# Fitting a minibinder to a helical face of S-crystallin 3

How does a binder grip a surface that offers little charge? This site on the GST N-terminal domain of S-crystallin 3, from *Enteroctopus dofleini*, is largely nonpolar, with small alanines and glycines set among bulkier side chains. All structures and binding effects described here are computed, and none is measured.

Target sequence: PSYTLHYFNHRGRAEICRMLFAAAGVQYNDRRIESSEWNGMRNQMPCNMMPMLELDNRTQIPQSMAMARYLAREFGYHG

Starting minibinder, 77 residues: SRDEMAELFRIALYLAMKRGNARLALKVFNYFAPPLRGNPEARRVIRSAVRRLRRLRRKGKATPDDEALLAELEKVA

This is the structural model for those sequences.
Amino acid sequence: PSYTLHYFNHRGRAEICRMLFAAAGVQYNDRRIESSEWNGMRNQMPCNMMPMLELDNRTQIPQSMAMARYLAREFGYHG
Amino acid sequence: SRDEMAELFRIALYLAMKRGNARLALKVFNYFAPPLRGNPEARRVIRSAVRRLRRLRRKGKATPDDEALLAELEKVA
């Protein structure tokens, strides 16, 4: 599936997801949003939350730890 | 939760090391070290990574980046 990660242009709650993509060697669209743009976008995001992971331009997963758990499972979880 | 953080640390570190990317592995370690200080699962993960890196060194396959990573992990192992 295609992946788009929406977050601000800095480190923070999205960093874990960026590291997972890099560690797995999986390409994604790293959409970095300026805070000035955020108010116009809030009603498009689940629960007015950043960061958000979007799958196939449809499914939206909010909350950084839920996103990270999803990606860890997709990339070959070895417990 | 701290258990979820420890599991994510384990997975991210494993993936980075599996791909031979010690610089990324060090970034992963630095990201997770503060929130997991004193966590026994995180310590177990670190010790496992140290054993893997020492094996690479014994085989003559450790890169300078592997050595830098090993040095940092050994401080808290």

Each variant is compared with the template, the best design so far. Target residues are labelled as such; all others are the binder's.

## 1. Ala16Leu and Leu24Val

Ala16, in helix 1, grazes target Ala23, while Leu24, in helix 2, rests on target Ala22 and Ala23. The predicted change in binding is a large decrease, so the template stays. The variant cannot be placed confidently; crowding at 16 or shorter reach at 24 could be responsible.

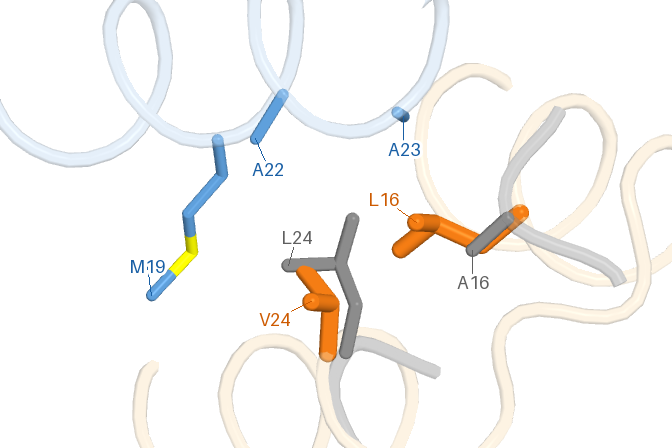
Leu24Val and Ala16Leu near target Met19, Ala22 and Ala23, with old side chains gray, new ones orange and target residues blue. Each close-up shows one of several predicted models, with close polar atoms joined by dashes; the text follows the consensus of the predictions, so the two can differ.

## 2. Leu15Ile and Leu24Phe

Leu15, in helix 1, shares target Ala23 with Leu24. These mutations likely make a looser binder and are dropped. No reliable pose emerges, but since both positions remain hydrophobic, shape may matter here.

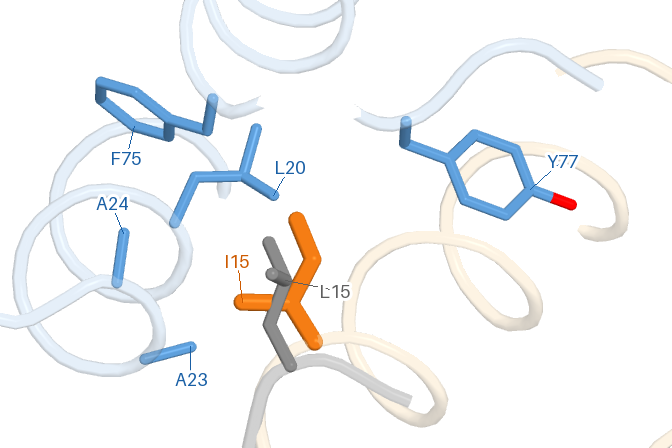
Leu15Ile with target Leu20, Ala23 and Ala24.

## 3. Leu15Asp and Lys18Thr

Leu15 meets target Ala23, while nearby Lys18 has no steady partner. This variant is expected to bind far worse and is set aside. Its placement is uncertain, though burying aspartate against nonpolar atoms is generally costly.

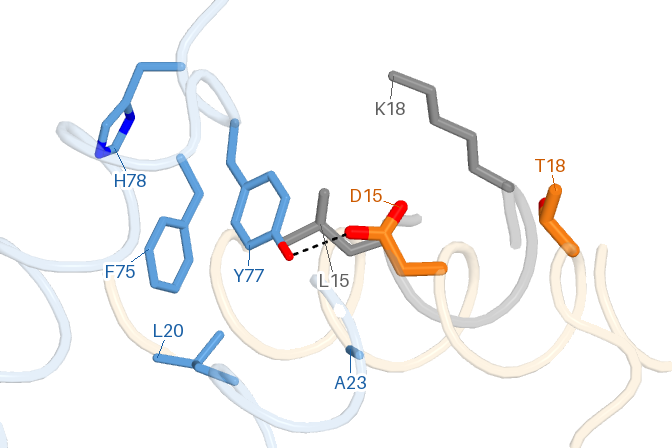
Leu15Asp and Lys18Thr with target Leu20, Ala23 and Tyr77.

## 4. Tyr14Gly and Pro64Ala

Neither Tyr14 in helix 1 nor Pro64 in helix 4 touches the target consistently. The binder bearing both mutations is predicted to perform about like the template, which stays. The new residues also lack steady contacts, which probably explains the tolerance.

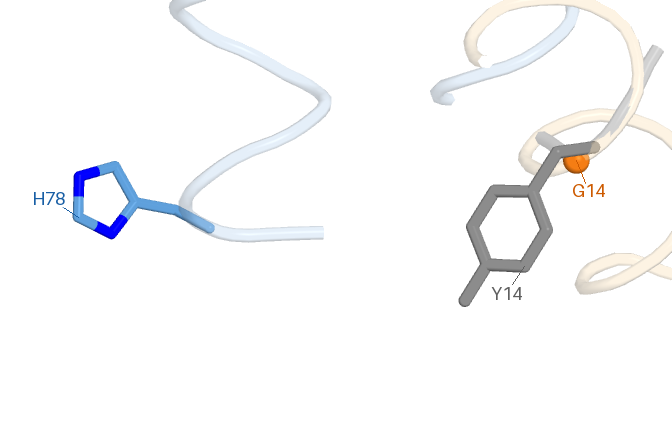
Tyr14Gly with target His78.

## 5. Tyr14Val and Arg19Phe

Tyr14 has no regular partner, while Arg19, also in helix 1, lies against target Ala24. The prediction is a large regression, and the template stands. No dependable pose explains it, but the earlier tolerance at 14 casts suspicion on Arg19Phe.

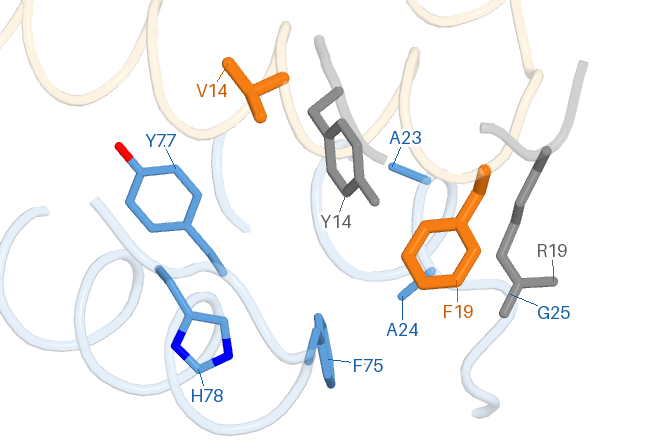
Arg19Phe and Tyr14Val with target Ala24, Tyr77 and His78.

## 6. Ile11Phe and Ala16Tyr

Ile11, in helix 1, contacts target Ala72, and Ala16 brushes target Ala23. Per the model, the pair probably lowers affinity sharply, so it is dropped. The binder finds no convincing position, and either added ring could be at fault.

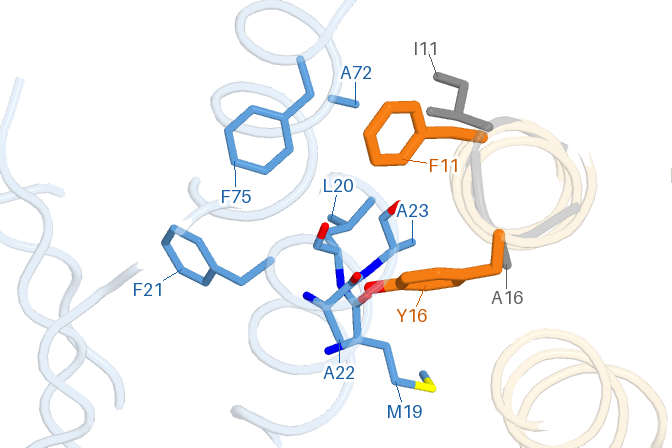
Ile11Phe and Ala16Tyr, overlaid on the template's pose, with target Ala23, Ala72 and Phe75.

## 7. Glu4Asp, Ala12Arg and Arg19Met

Along helix 1, Glu4 forms a salt bridge with target Arg69, Ala12 skims target Leu20 and Ala23, and Arg19 meets target Ala24. Computed binding falls steeply, leaving the template in place. The geometry is unresolved, but a long, charged residue at 12 seems ill suited to those nonpolar neighbours.

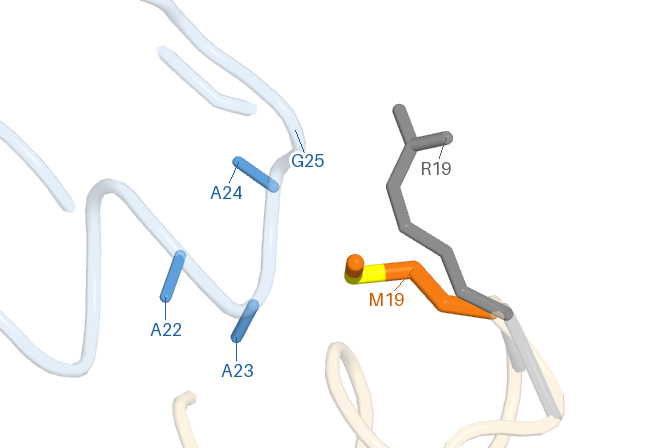
Arg19Met, overlaid on the template's pose, with target Ala23, Ala24 and Gly25.

## 8. Met5Tyr, Ile11Arg and Tyr14Glu

Met5, in helix 1, touches target Met65, Ile11 touches target Ala72, and Tyr14 is unengaged. The trio likely loosens binding and is not kept. Without a trustworthy pose, the added polarity at two hydrophobic contacts is only a possible cause.

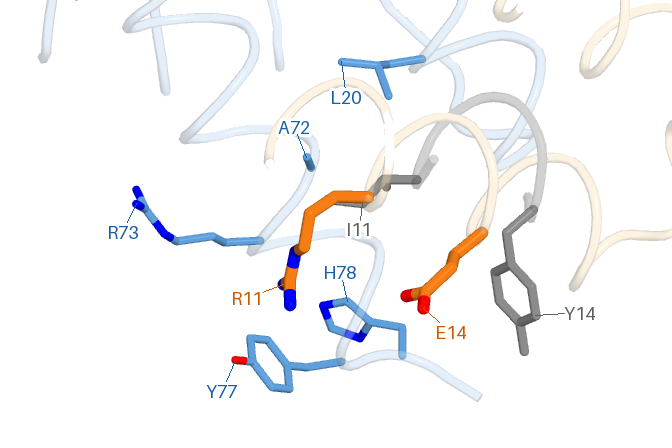
Ile11Arg and Tyr14Glu with target Ala72, Tyr77 and His78.

## 9. Ile11Glu and Tyr31Phe

Ile11 sits on target Ala72, while Tyr31, in helix 2, spans target Glu15, Ile16 and Met19. This variant is expected to bind much worse and is discarded. Its contacts are unclear, so the new charge and the missing hydroxyl both remain suspects.

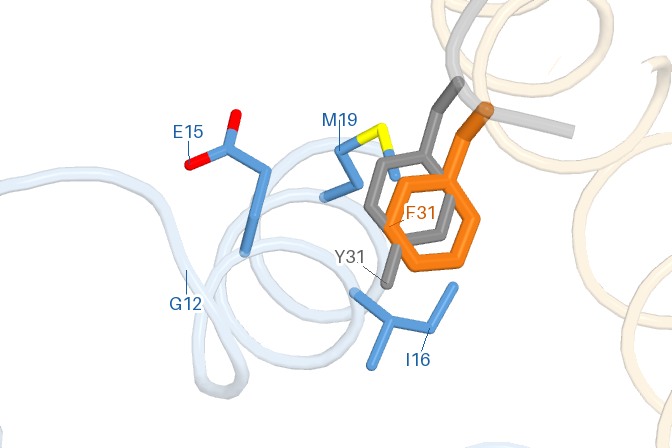
Tyr31Phe with target Glu15, Ile16 and Met19.

## 10. Glu4Val, Ile11Tyr and Arg19Gln

The original residues meet target Arg69, Ala72 and Ala24, respectively. The binder bearing these mutations is predicted to underperform the template, which stays. Valine cannot form a salt bridge, but no firm pose shows which change matters.

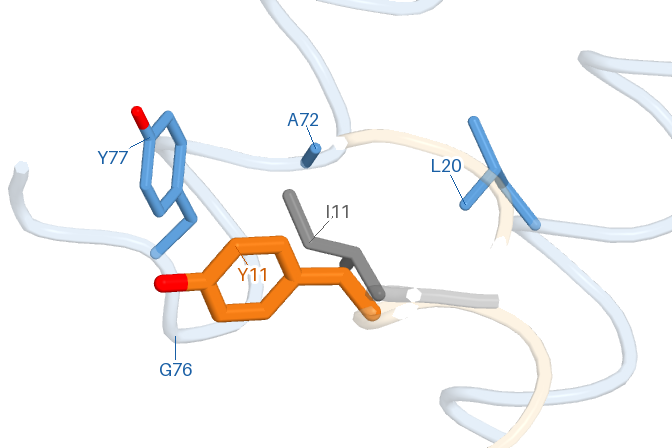
Ile11Tyr with target Leu20, Ala72 and Tyr77.

## 11. Leu24Lys and Val28Ala

In helix 2, Leu24 covers target Ala22 and Ala23, and Val28 touches target Met19. The modelled result is a large regression, so neither is kept. Placement is unreliable; plausibly, helix 2 gives up too much hydrophobic surface.

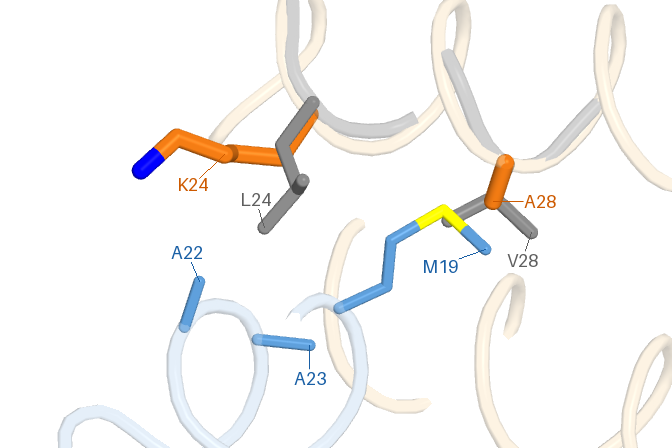
Leu24Lys and Val28Ala, overlaid on the template's pose, with target Met19, Ala22 and Ala23.

## 12. Tyr14Arg and Arg37Ala

Tyr14 and the loop residue Arg37 both lack lasting target contacts. Per the model, affinity probably stays about the same, and the template is retained. Arg14 hydrogen-bonds to the backbone of target Gly76, while Ala37 remains unengaged. An exposed hydrogen bond may gain little because it replaces bonds to water.

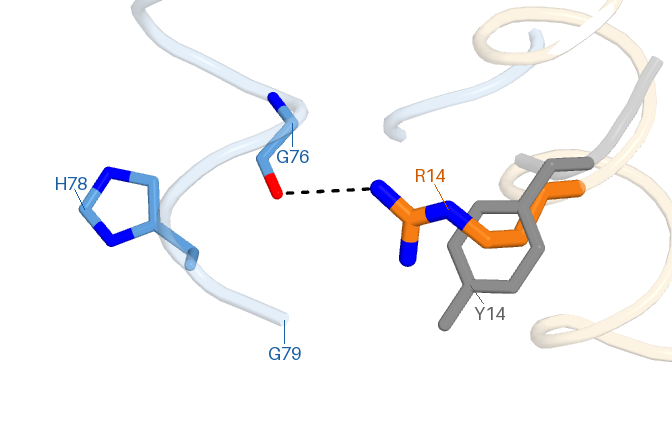
Tyr14Arg with target Gly76, His78 and Gly79.

## 13. Ile11Leu and Arg19Leu

Ile11 contacts target Ala72, and Arg19 contacts target Ala24. Predicted binding drops greatly, so the template holds. No clear pose results, but every variant replacing Arg19 has lost ground, suggesting a role its modest contact does not explain.

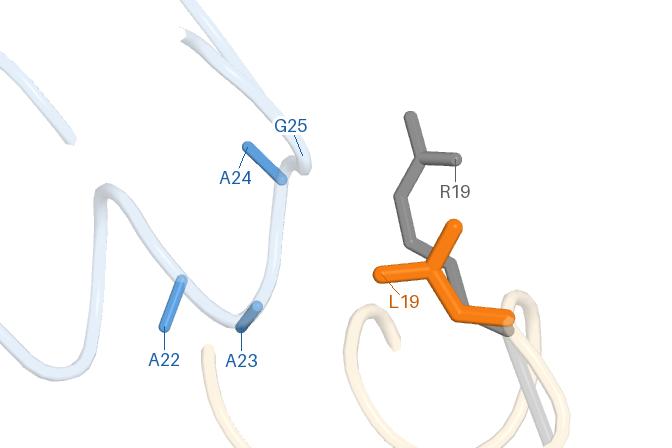
Arg19Leu with target Ala23, Ala24 and Gly25.

## 14. Ala12Leu and Leu24Val

Ala12 only just reaches target Leu20 and Ala23, while Leu24 covers target Ala22 and Ala23. The pair likely makes a looser binder and is dropped.

Leu12 now meets target Met19 and Leu20, and Val24 keeps both alanine partners. Tyr14 gains target Tyr77 and Ala16 settles on target Ala23, but Met5 loses target Met65 and Phe32, in helix 2, loses target Ile16. The binder may shift, paying for local gains elsewhere.

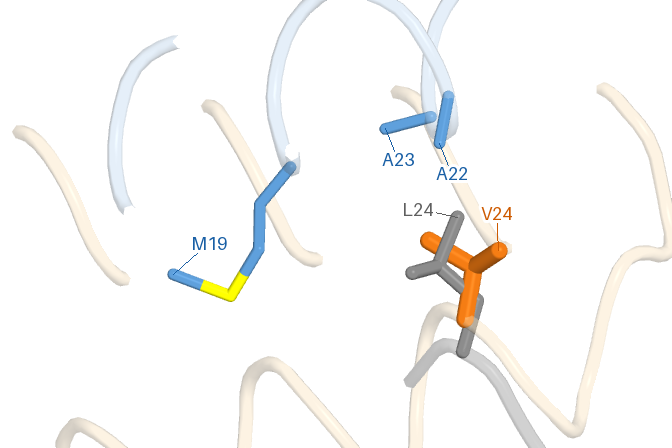
Leu24Val with target Met19, Ala22 and Ala23.

## 15. Glu4Trp and Ile11Phe

Glu4 makes its salt bridge with target Arg69, and Ile11 touches target Ala72. This variant is expected to bind better and becomes the template.

Trp4 lies against target Met65 and Arg69, while Phe11 reaches target Ala72, Phe75, Gly76 and Tyr77. Broader aromatic packing seems to outweigh the lost salt bridge, though neither mutation can be credited alone. Since Phe11 is accommodated here, Ala16Tyr becomes the likelier problem in variant 6.

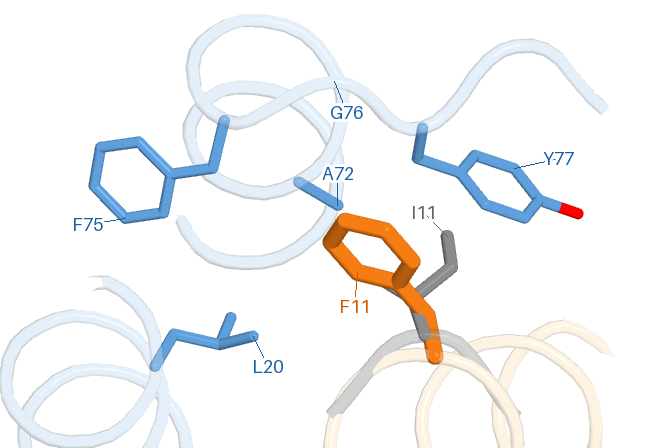
Ile11Phe with target Ala72, Phe75, Gly76 and Tyr77.

## 16. Leu8Phe, Ala12Ile and Val28Ala

Leu8, in helix 1, touches target Ala68, Ala12 skims target Leu20 and Ala23, and Val28 meets target Met19. The binder bearing these mutations is predicted to outperform the template, and all three carry forward.

Phe8 spans target Ile16, Met65, Ala68 and Arg69. Ile12 engages target Leu20 and Met19, the latter now only grazed by Ala28. Met5, Phe11 and Phe32 gain target Ile16, Leu20 and Met19, respectively, while Arg19 loses target Ala23. Shrinking residue 28 may make room for a larger residue 12, an allowance variant 14 lacked.

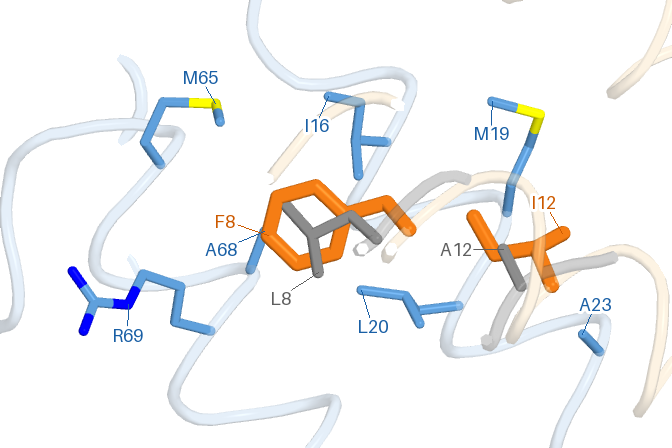
Leu8Phe and Ala12Ile with target Ile16, Met19, Leu20, Met65 and Ala68.

## 17. Trp4Glu, Phe8Leu and Phe11Ile

These mutations restore the starting residues where Trp4 meets target Arg69, Phe8 bridges target Ile16 and the Met65 region, and Phe11 stretches from target Leu20 to Tyr77. The prediction is a regression, so the rings stay.

The salt bridge returns, but Leu8 touches only target Met65 and Ala68, and Ile11 only target Ala72 and Tyr77. Met5, Glu7 and Phe32 lose packing against target Ile16, Tyr77 and Met19, respectively. As a group, the rings appear to help seat their neighbours too.

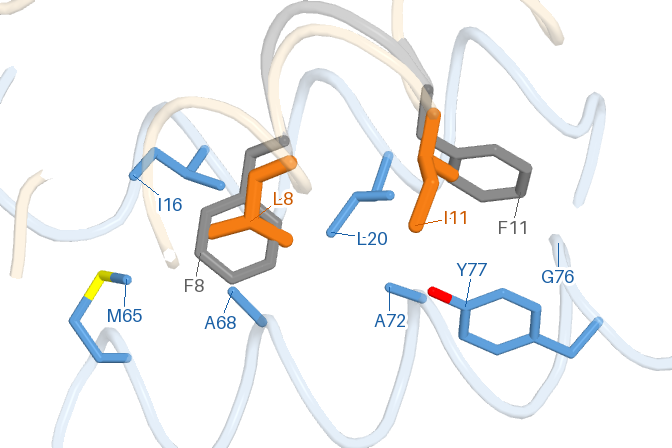
Phe8Leu and Phe11Ile with target Met65, Ala68, Ala72 and Tyr77.

## 18. Glu7Lys, Leu15Pro and Leu24Gln

Glu7, in helix 1, hydrogen-bonds to target Tyr77. Leu15 covers target Ala23 and Ala24, and Leu24 covers target Met19, Ala22 and Ala23. Per the model, affinity probably falls sharply, so the template stays. No credible pose remains; proline may disrupt helix 1, compounding the charge reversal and lost hydrophobicity.

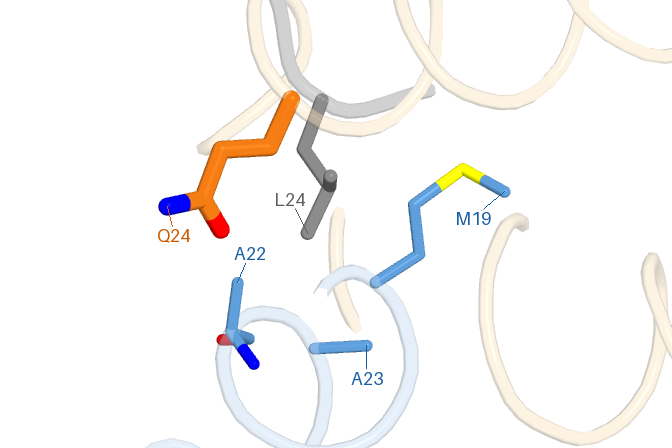
Leu24Gln, overlaid on the template's pose, with target Met19, Ala22 and Ala23.

## 19. Ala16Leu, Leu24Pro and Phe32Trp

Ala16 brushes target Ala23, Leu24 covers target Met19, Ala22 and Ala23, and Phe32 meets target Met19. The computed change in binding is a large decrease, and none is kept. The pose is uncertain, but proline within helix 2 and extra bulk at 16 or 32 are plausible causes.

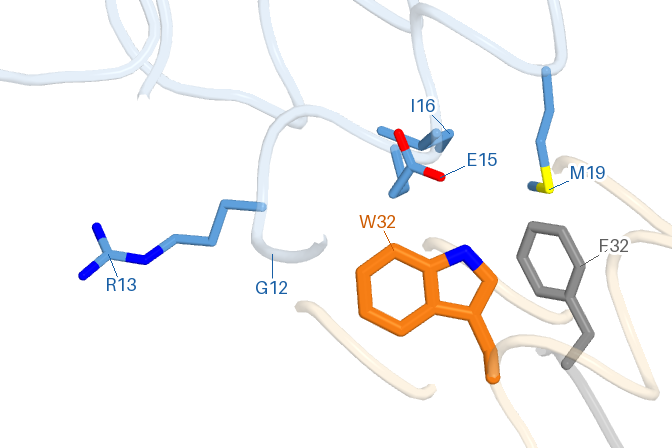
Phe32Trp with target Glu15, Ile16 and Met19.

## The resulting design

The best design is variant 16, carrying Glu4Trp, Leu8Phe, Ile11Phe, Ala12Ile and Val28Ala. It is predicted to bind far better than the start, with a confidently modelled interface.

Final sequence: SRDWMAEFFRFILYLAMKRGNARLALKAFNYFAPPLRGNPEARRVIRSAVRRLRRLRRKGKATPDDEALLAELEKVA

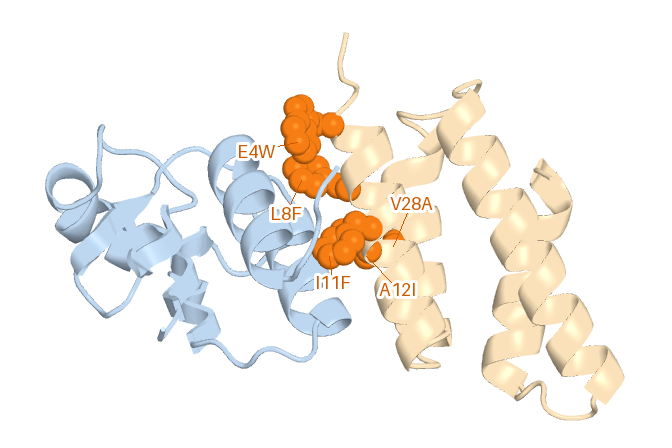
The final complex, with target pale blue, binder pale orange and side chains that differ from the start as orange spheres.

## What this target wants from a binder

The predictions favor a broad hydrophobic face on helix 1: Trp4 against target Arg69, Phe8 between target Ile16 and Met65, and Phe11 among target Leu20, Phe75 and Tyr77. Ile12 covers target Met19 and Leu20, accompanied by a small Ala28. The evidence supports these residues in combination, not singly.

Around them, the favored design keeps nonpolar Met5 on target Ile16 and Met65, and Glu7 hydrogen-bonded to target Tyr77. Leu15, Arg19 and Leu24 cover the target's Ala22 to Ala24 stretch, while the aromatic Tyr31 and Phe32 meet target Met19.

The predictions argue against charge at 11, 12, 15 or 24, bulk at 16, replacing Arg19 or Leu24, and proline in either contact helix, although each was tested only alongside other mutations. Position 14 is more forgiving, but a hydrogen bond added there brings no evident predicted gain.